Researcher: The target is antibiotic biosynthesis monooxygenase from Nocardiopsis: MAAETTTQRFAYVLTLQFPMGGMNHFISEATGILDVPTGHSRHVVYQEIRQSMINQAHRQGPAGPPSTIFFDLAPDTL

The starting antibody Fv, numbered sequentially along its heavy (H:) and light (L:) chains, is: VH: QVQLVQSGAEVKKPGASVKVSCKASGYYLETYNLNWVRQATGQGLEWMGGMDPDDGVTGYAQKFQGRVTMTTNTAISTAYMELSSLRSEDTAVYYCVRVQYEPEGRRLSLSADPWGQGTLVTVSS VL: QSVLTQPPSASGTPGQRVTISCSGSSSNIGGHSVSWYQQLPGTAPKLLIYSNNKRPSGVPDRFSGSKSGTSASLAIGGLQSEDEADYYCAAEDSSSPAYEVFGGGTRLTVL

Here is the predicted structure of the unmutated complex.
Amino acid sequence: MAAETTTQRFAYVLTLQFPMGGMNHFISEATGILDVPTGHSRHVVYQEIRQSMINQAHRQGPAGPPSTIFFDLAPDTL
Amino acid sequence: QVQLVQSGAEVKKPGASVKVSCKASGYYLETYNLNWVRQATGQGLEWMGGMDPDDGVTGYAQKFQGRVTMTTNTAISTAYMELSSLRSEDTAVYYCVRVQYEPEGRRLSLSADPWGQGTLVTVSS
Amino acid sequence: QSVLTQPPSASGTPGQRVTISCSGSSSNIGGHSVSWYQQLPGTAPKLLIYSNNKRPSGVPDRFSGSKSGTSASLAIGGLQSEDEADYYCAAEDSSSPAYEVFGGGTRLTVL
């Protein structure tokens, strides 16, 4: 059995605030489980999650750069 | 509706530099990573480097380290790739591409969409 | 040369189903999603398939992708003359995160 893919499982929460036209904003939150390759930094994972949320928001029209409200990434163990 | 529009073709001599622009419309340039890919005539695609406009971090392929600089001006929604010390083998079409991520199971899936129309750079003596 | 291996050419007649293979390794296709790009003559590549088997809006459902182990496949059903193009597979590689490595490309001829 090869140890070719070594990953560690993490649970995450990322909450972003997107500007809308005028004075409006909306809050978007993603939660889930990721199998993160060994050696990936917390920052890289944050950026990947953030960019996926931007891409999903963009489906409703251009979304401006969001502010990060909350980010947690921790091993999926107690 | 999302587009990347690049500057026009260039002819350069060996040893010169070229700066290709890439103007984004239909989205905010600073919200997605942008990569640069080139293709010599009749050849495949070759990644050159990319930039995260959120924090300004760049990553260049080792082959181009020291010769390439990628920058943005978000006020005019434009990214730039500058390649210096040009050689004849740098003759190629240069593309800017937007990087996007999507969830796929317990991973985040990467792809490039859209591509700019390409900029032919010809290096000849 | 290319990190991902594709046959250099493929061919079919209108109405046929054509399959283009893409072979990689555990560090790329084995652990990451596959994308496919179509490059019509004289044009820029266009995203055809992402996340192994998903189509962007506007791509006909006769284009389909699959992945198994360290290999991927693009299938084109109901082949049409406008499908004549170069096709590239791509995947992230664990040694170079945040960008895709490409196959060498397959030139599809519609006879």
């Amino acid at each position: 059995m090869a140890a070719e893919t070594t990953t560690q499982r993490f649970a995450y929460v990322l909450t972003l605030q997107f500007p809308m036209g005028g004075m409006n904003h909306f809050i978007s939150e993603a939660t889930g489980i990721l199998d993160v390759p060994t050696g990936h930094s917390r920052h890289v994972v944050y950026q990947e999650i953030r960019q996926s949320m931007i891409n999903q928001a963009h489906r409703q029209g251009p979304a401006g750069p969001p502010s990060t409200i909350f980010f947690d990434l921790a091993p999926d163990t107690l | 509706q999302v587009q990347l529009v690049q500057s026009g073709a260039e002819v350069k001599k060996p040893g010169a530099s070229v700066k290709v622009s890439c103007k984004a419309s239909g989205y905010y340039l600073e919200t997605y990573n942008l990569n640069w890919v080139r293709q010599a005539t009749g050849q495949g695609l070759e990644w050159m480097g990319g930039m995260d406009p959120d924090d300004g971090v760049t990553g260049y392929a080792q082959k181009f380290q020291g010769r390439v600089t990628m920058t943005t001006n978000t006020a005019i929604s434009t990214a730039y790739m500058e390649l210096s010390s040009l050689r004849s083998e740098d003759t190629a079409v240069y593309y800017c591409v937007r990087v996007q991520y999507e969830p796929e199971g317990r991973r985040l899936s990467l792809s490039a969409d859209p591509w700019g129309q390409g900029t032919l750079v010809t290096v000849s003596s | 040369q290319s990190v991902l291996t594709q046959p250099p050419s493929a061919s079919g007649t209108p109405g046929q189903r054509v399959t283009i293979s893409c072979s990689g390794s555990s560090s790329n296709i084995g652990g990451h999603s596959v994308s496919w790009y179509q490059q019509l003559p004289g044009t820029a590549p266009k995203l055809l398939i992402y996340s192994n088997n998903k189509r962007p809006s506007g791509v006909p459902d006769r284009f389909s992708g699959s992945k198994s182990g360290t290999s991927a496949s693009l299938a084109i059903g109901g082949l049409q003359s406008e499908d004549e193009a170069d096709y590239y597979c791509a995947a992230e590689d664990s040694s170079s995160p945040a960008y895709e490595v490409f196959g060498g490309g397959t030139r599809l001829t519609v006879l």

Modeller: All structures and binding outcomes here are predictions, not measurements.

Researcher: Should we avoid combining T to N at position H:31, Y to F at H:101, L to I at H:108 and H to Y at L:32?

Modeller: No, it boosts predicted binding, and this becomes the working design. In CDR-H1, H:N31 trades packing against target G64 and P65 for a hydrogen bond to the A63 backbone. In CDR-L1, the larger L:Y32 reaches target T5 and P37. In CDR-H3, H:F101 and H:I108 preserve the earlier packing, though a backbone hydrogen bond to target N55 goes. The new contacts may explain the gain, but no mutation is isolated.

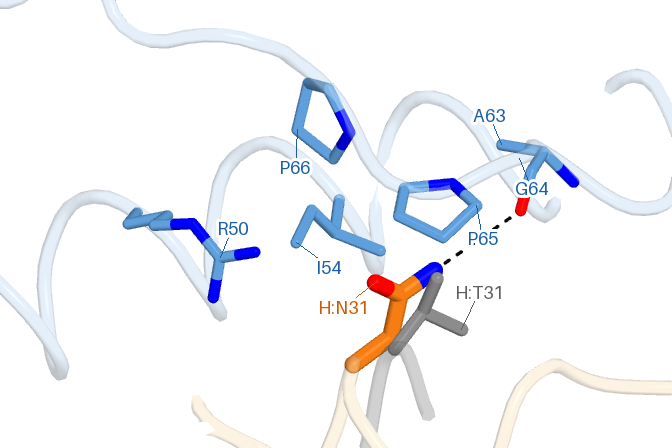
T to N at H:31 near target I54 and A63, with the old side chain gray, the new orange and target residues blue. The close-ups each come from a single predicted structure, whose polar contacts are dashed; the text counts only contacts that most of the models share.

Researcher: Could E to L at H:30, F to M at H:101 and R to Y at H:107 tighten the hold?

Modeller: No, the predicted hold is far looser. The old residues meet target P65, the helix around Q51, and D35, respectively. This design cannot be placed reliably on the target, so its contacts offer no explanation.

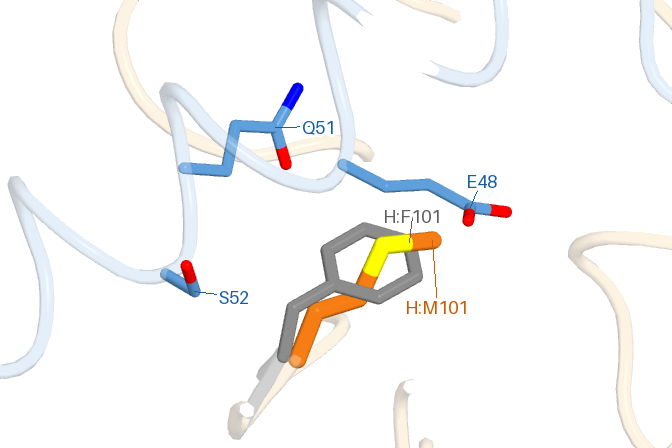
F to M at H:101, overlaid on the earlier pose beside target E48, Q51 and S52.

Researcher: Is a design with Y to R at H:32, D to H at H:52 and E to R at H:102 a poorer binder than the working design?

Modeller: Yes, it is predicted to be much poorer. H:R32 keeps target N55 but loses I54, and H:H52 in CDR-H2 touches Q47 without the old hydrogen bond. H:E102's salt bridge to target R59 and hydrogen bond to N55 both disappear. Reversing that charge is plausibly costly.

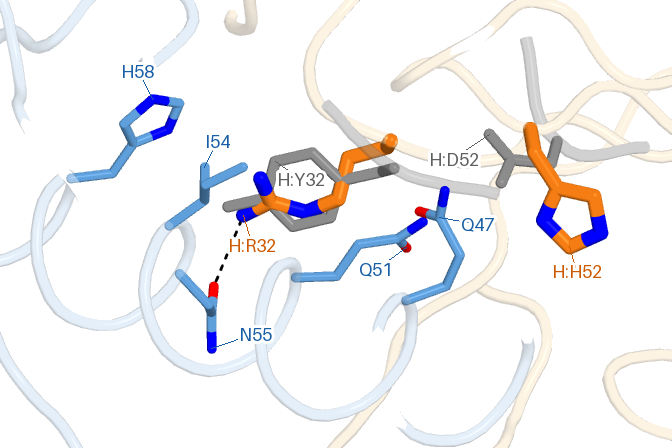
Y to R at H:32 and D to H at H:52, near target Q47, I54 and N55.

Researcher: Should we steer clear of D to Y at H:55, G to S at H:105, S to A at L:27 and Y to R at L:32?

Modeller: As a set, yes: computed binding drops sharply. H:Y55 replaces a hydrogen bond to target H43 with packing, while L:R32 loses T5 and only grazes P37. The other two positions have little contact to lose. The whole pose also shifts, making blame hard to assign.

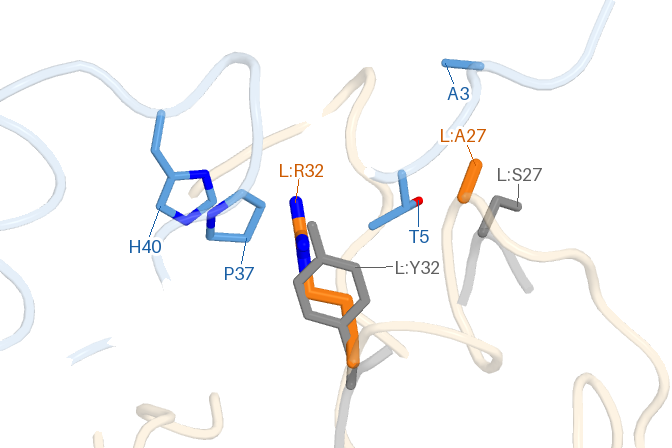
Y to R at L:32 and S to A at L:27, near target T5 and P37.

Researcher: Could P to Y at H:103, R to K at H:106 and S to R at L:26 give a firmer grip?

Modeller: No, the modelled grip is much weaker. H:Y103 leaves target S52 and Q56 for Y12, I33 and L34. H:K106 keeps the backbone pairing with target D35 but loses the salt bridge and much of arginine's packing, so charge alone seems insufficient there. L:R26 makes the same contacts as serine.

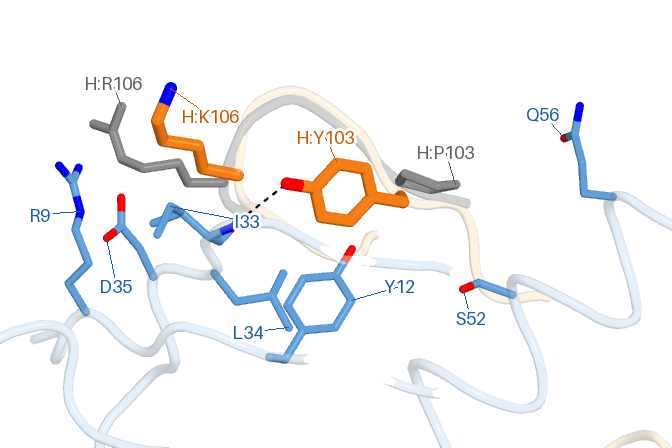
R to K at H:106 and P to Y at H:103, near target Y12, I33 and D35.

Researcher: Do R to L at H:98, G to S at L:31, P to V at L:97 and A to N at L:98 make a poorer binder?

Modeller: Yes, far poorer in the prediction. In CDR-L3, L:P97 rests against target G39 and H40, whereas valine meets V44. The other mutated residues hardly reach the target, yet hydrogen bonds from H:Y32 to target N55 and H:D52 to Q47 vanish, suggesting indirect effects on loop shape.

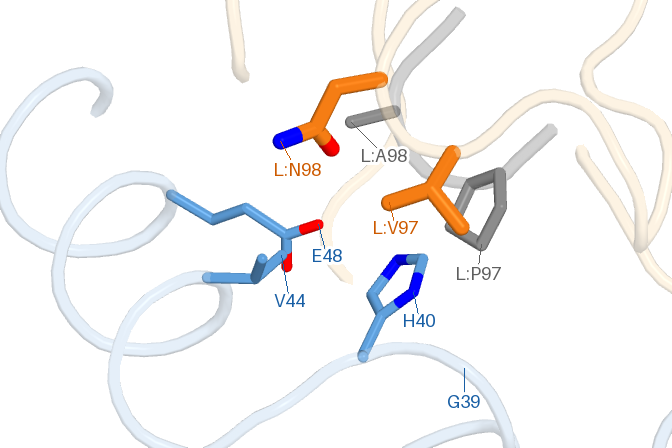
P to V at L:97 and A to N at L:98, near target H40, V44 and E48.

Researcher: Should R to H at H:106, with P to G at L:97 and A to G at L:98, be avoided?

Modeller: Together, yes: predicted binding falls steeply. H:H106 hydrogen-bonds to target R9 but gives up the D35 salt bridge. L:G97 loses proline's contacts with target G39 and H40. Adjacent glycines may make CDR-L3 too flexible, though their effect cannot be separated from the histidine's.

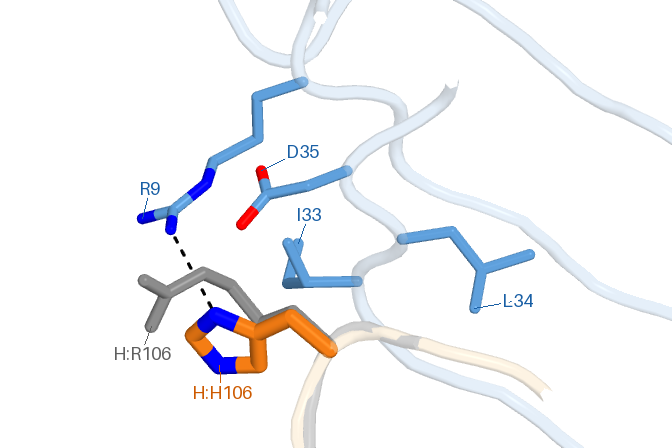
R to H at H:106, beside target R9, I33 and D35.

Researcher: Could Q to V at H:100 and P to I at H:103 give a tighter hold?

Modeller: Yes, the computed hold is tighter, and both join the working design. H:V100, like the glutamine, only brushes target N55. H:I103 keeps target S52 and exchanges Q56 for I49, a suitable hydrophobic partner. H:F101 now meets S52 through a backbone hydrogen bond instead of packing, perhaps because removing proline lets the loop settle differently.

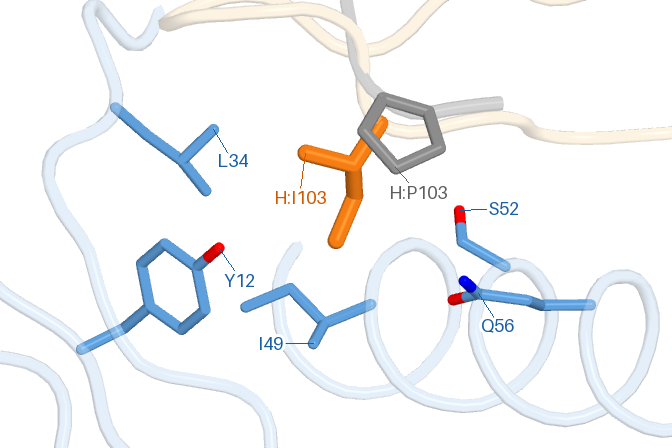
P to I at H:103, near target I49, S52 and Q56.

Researcher: Is the binder poorer with N to D at H:31, D to F at H:54, I to L at H:108 and Y to N at L:32?

Modeller: Yes, it is expected to be poorer. H:D31 loses the hydrogen bond to target A63, probably because aspartate lacks asparagine's donor group. H:F54 lies against target R50 but forfeits the salt bridge and the Q47 hydrogen bond. The shorter L:N32 scarcely reaches target P37, while H:L108 keeps the same partners.

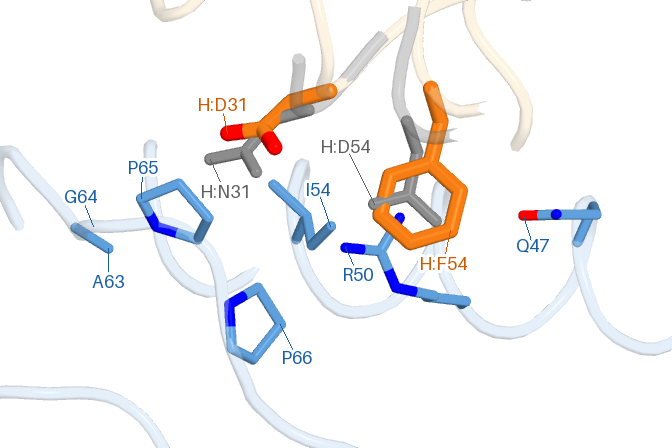
N to D at H:31 and D to F at H:54, near target Q47, R50 and A63.

Researcher: Should we avoid F to Y at H:101 with A to Y at L:98?

Modeller: Not necessarily; the predicted effect is neutral, and the working design stays. Either ring at H:101 lies against target E48 and Q51, so the hydroxyl appears to add little. L:Y98 finds no lasting partner.

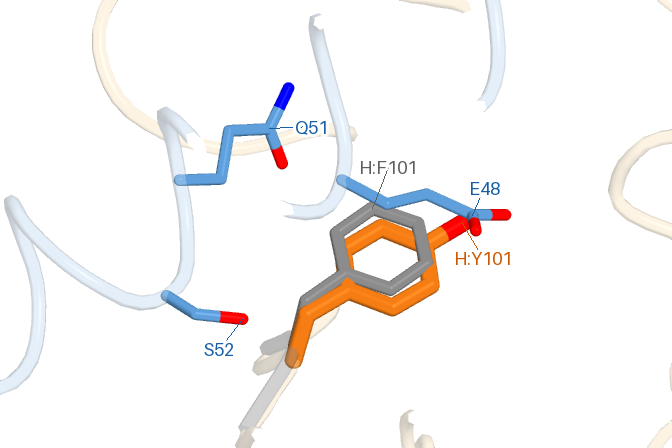
F to Y at H:101, beside target E48, Q51 and S52.

Researcher: Could F to R at H:101, I to V at H:103 and I to T at H:108 strengthen the hold?

Modeller: No, the modelled hold loosens greatly. H:R101 gains a salt bridge to target E48, and H:T108 hydrogen-bonds to it but loses L34. H:V103 still meets target I49 and S52. Polar groups pay to shed water, so the new bonds may not repay the loss of hydrophobic bulk.

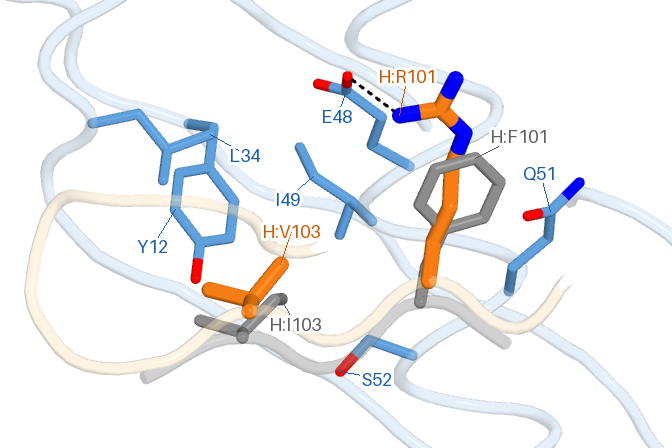
F to R at H:101 and I to V at H:103, near target E48, I49 and S52.

Researcher: Do D to K at H:54, R to H at H:106 and E to R at L:92 make a poorer binder?

Modeller: No, it is predicted to bind better and becomes the working design. L:R92 turns a like-charge encounter with target E48 into a salt bridge. H:H106 replaces another, with target R9, by a hydrogen bond and keeps the D35 backbone pairing. That suggests the glycines were the trouble in the earlier histidine design. H:K54, however, surrenders a salt bridge and puts positive charge beside target R50, so it may simply be carried along.

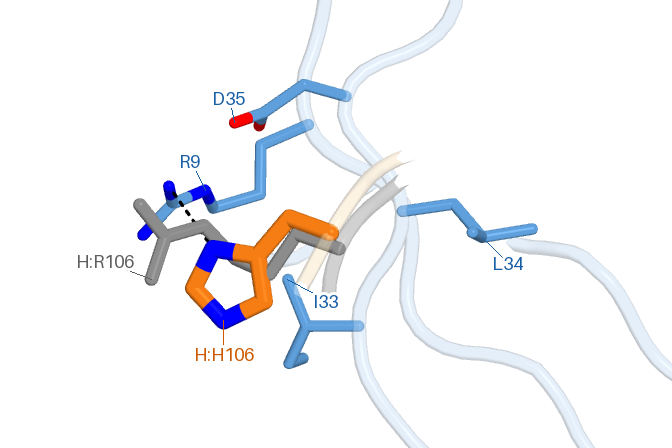
R to H at H:106, with target R9, I33, L34 and D35.

Researcher: Should V to R at H:100 with I to V at H:108 be avoided?

Modeller: Yes, expected binding drops heavily. In the working design H:V100 now sits against target N55, which arginine only skims. H:V108 retains target L34 and E48, but H:N33 loses its backbone hydrogen bond to Q51. The long, charged arginine may unsettle neighbouring loops, although the smaller valine could also contribute.

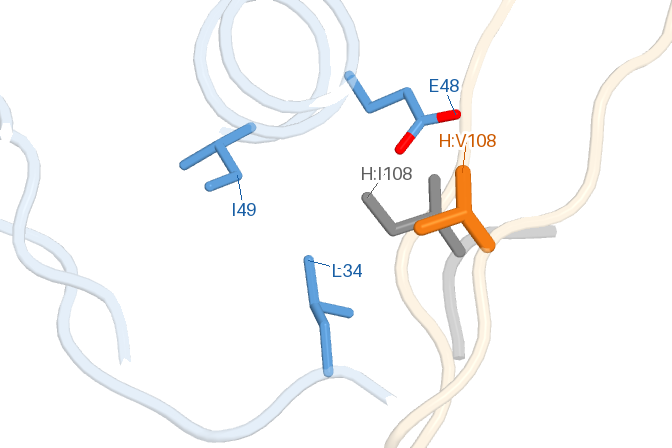
I to V at H:108, near target L34, E48 and I49.

Researcher: Could G to T at H:26 and R to E at H:107 tighten the grip?

Modeller: No, the predicted grip is looser. H:T26 lacks glycine's backbone hydrogen bond to target H58. H:E107 loses arginine's contact with target D35, plausibly because the two acids repel.

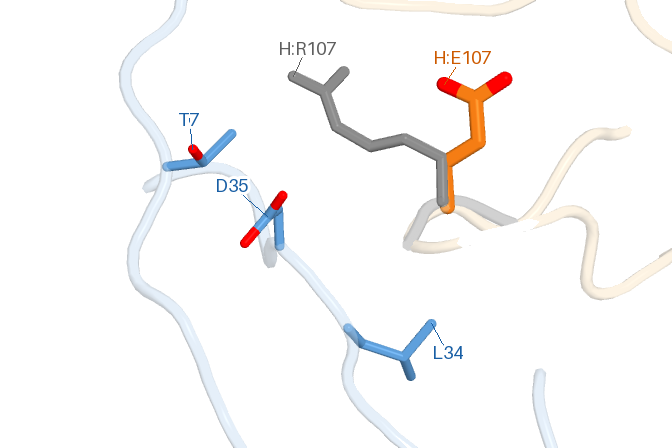
R to E at H:107, near target T7, L34 and D35.

Researcher: Is a design with K to F at H:54 and H to G at H:106 a poorer binder?

Modeller: Yes, it is computed to be poorer. H:F54 stays against target R50 without the like charge. H:G106 keeps the backbone pairing with target D35 but loses the R9 hydrogen bond and the packing against I33 and D35. Those losses may outweigh any charge relief.

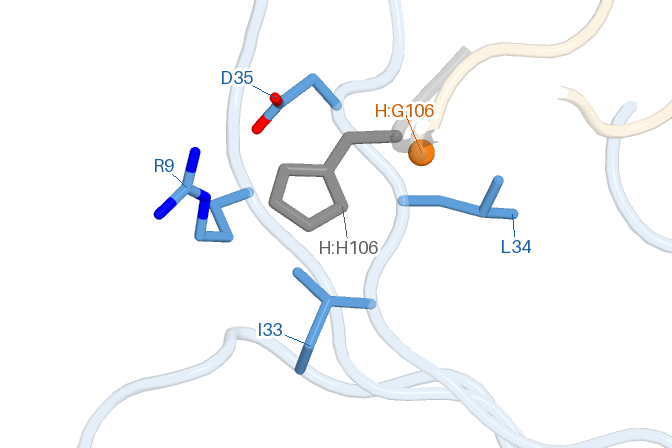
H to G at H:106, beside target R9, I33 and D35.

Researcher: Should we avoid combining V to A at H:57, H to G at H:106 and R to E at L:92?

Modeller: Yes, modelled binding falls sharply. Neither residue at H:57 steadily touches the target, and H:G106 again keeps only its backbone bond. L:E92 replaces the salt bridge with an acid facing target E48, which may explain why this drop exceeds the previous one.

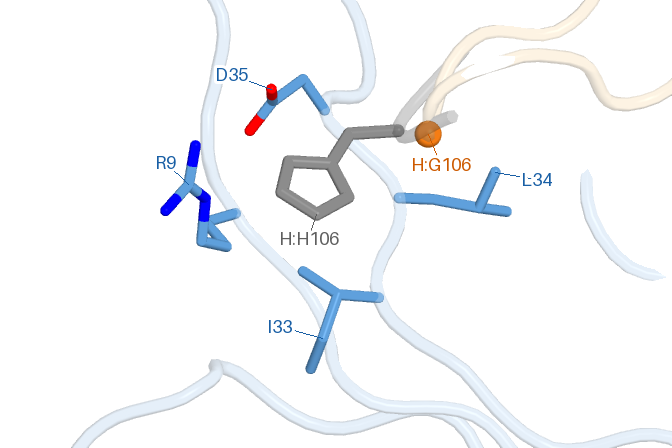
H to G at H:106, with target R9, I33, L34 and D35.

Researcher: Could R to E at L:92 and S to L at L:94 give a tighter hold?

Modeller: No, a far looser hold is predicted. The salt bridge to target E48 goes again, this time with H:H106 retained. L:L94 also abandons serine's hydrogen bond to target T5 and contact with P37, meeting G39 instead. Both designs that restore L:E92 suggest charge matters there, though neither isolates it.

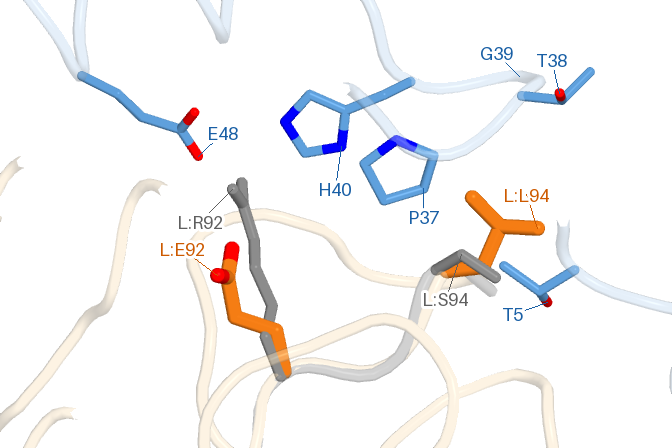
S to L at L:94 and R to E at L:92, with the old binder overlaid on the new pose, near target T5, G39 and E48.

Researcher: Is the binder poorer with Y to D at H:28, N to L at H:31 and Y to F at H:32?

Modeller: No, it is predicted to be equivalent, so the working design stays. H:D28 loses most of tyrosine's contact with the target's A63 to P65 loop. H:L31 and H:F32 give up hydrogen bonds but keep their packing around target I54, and the phenylalanine adds H58. Nonpolar contact may compensate here.

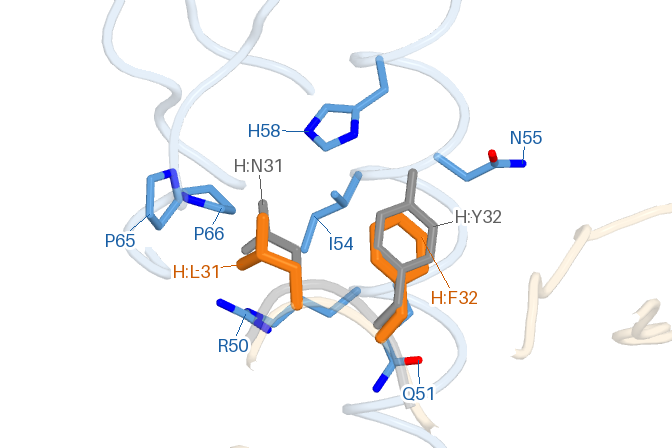
N to L at H:31 and Y to F at H:32, near target I54, N55 and H58.

Researcher: Which design is best overall?

Modeller: The working design, with H:N31, H:K54, H:V100, H:F101, H:I103, H:H106, H:I108, L:Y32 and L:R92. It has a confidently modelled interface and far better predicted binding than the start. Its sequence is: VH: QVQLVQSGAEVKKPGASVKVSCKASGYYLENYNLNWVRQATGQGLEWMGGMDPKDGVTGYAQKFQGRVTMTTNTAISTAYMELSSLRSEDTAVYYCVRVVFEIEGHRISLSADPWGQGTLVTVSS VL: QSVLTQPPSASGTPGQRVTISCSGSSSNIGGYSVSWYQQLPGTAPKLLIYSNNKRPSGVPDRFSGSKSGTSASLAIGGLQSEDEADYYCAARDSSSPAYEVFGGGTRLTVL

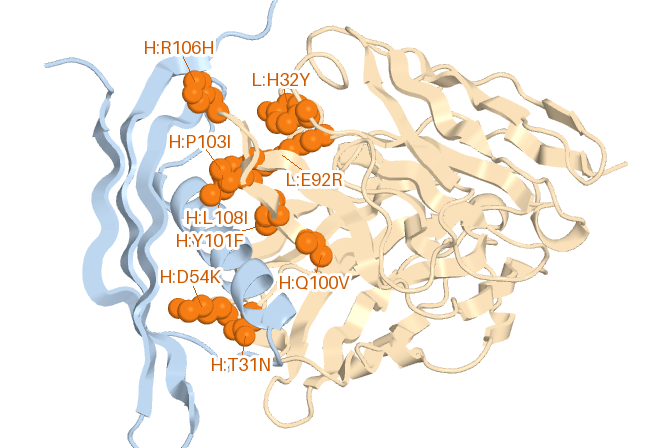
The final complex, with the target pale blue, the binder pale orange and side chains that differ from the start as orange spheres.

Researcher: What does this target want from a binder?

Modeller: Since mutations come in groups, each preference is an inference. The predictions favor a largely hydrophobic CDR-H3 face against the target's E48 to N55 helix and nearby L34: valine at H:100, phenylalanine or tyrosine at H:101, and isoleucine at H:103 and H:108. Around it they favor complementary charges, with L:R92 at target E48, H:E102 at R59 and H:R107 near D35. Histidine at H:106 suits target R9 while its backbone pairs with D35. At the edges, they favor keeping H:G26, L:S94 and L:P97, while H:31 and H:32 accept nonpolar residues that preserve packing against target I54.

They disfavor designs with acids at L:92 or H:107, arginine at H:100 to H:102, or glycine at H:106 or L:97. A new salt bridge does not assure better predicted binding when hydrophobic packing is given up for it.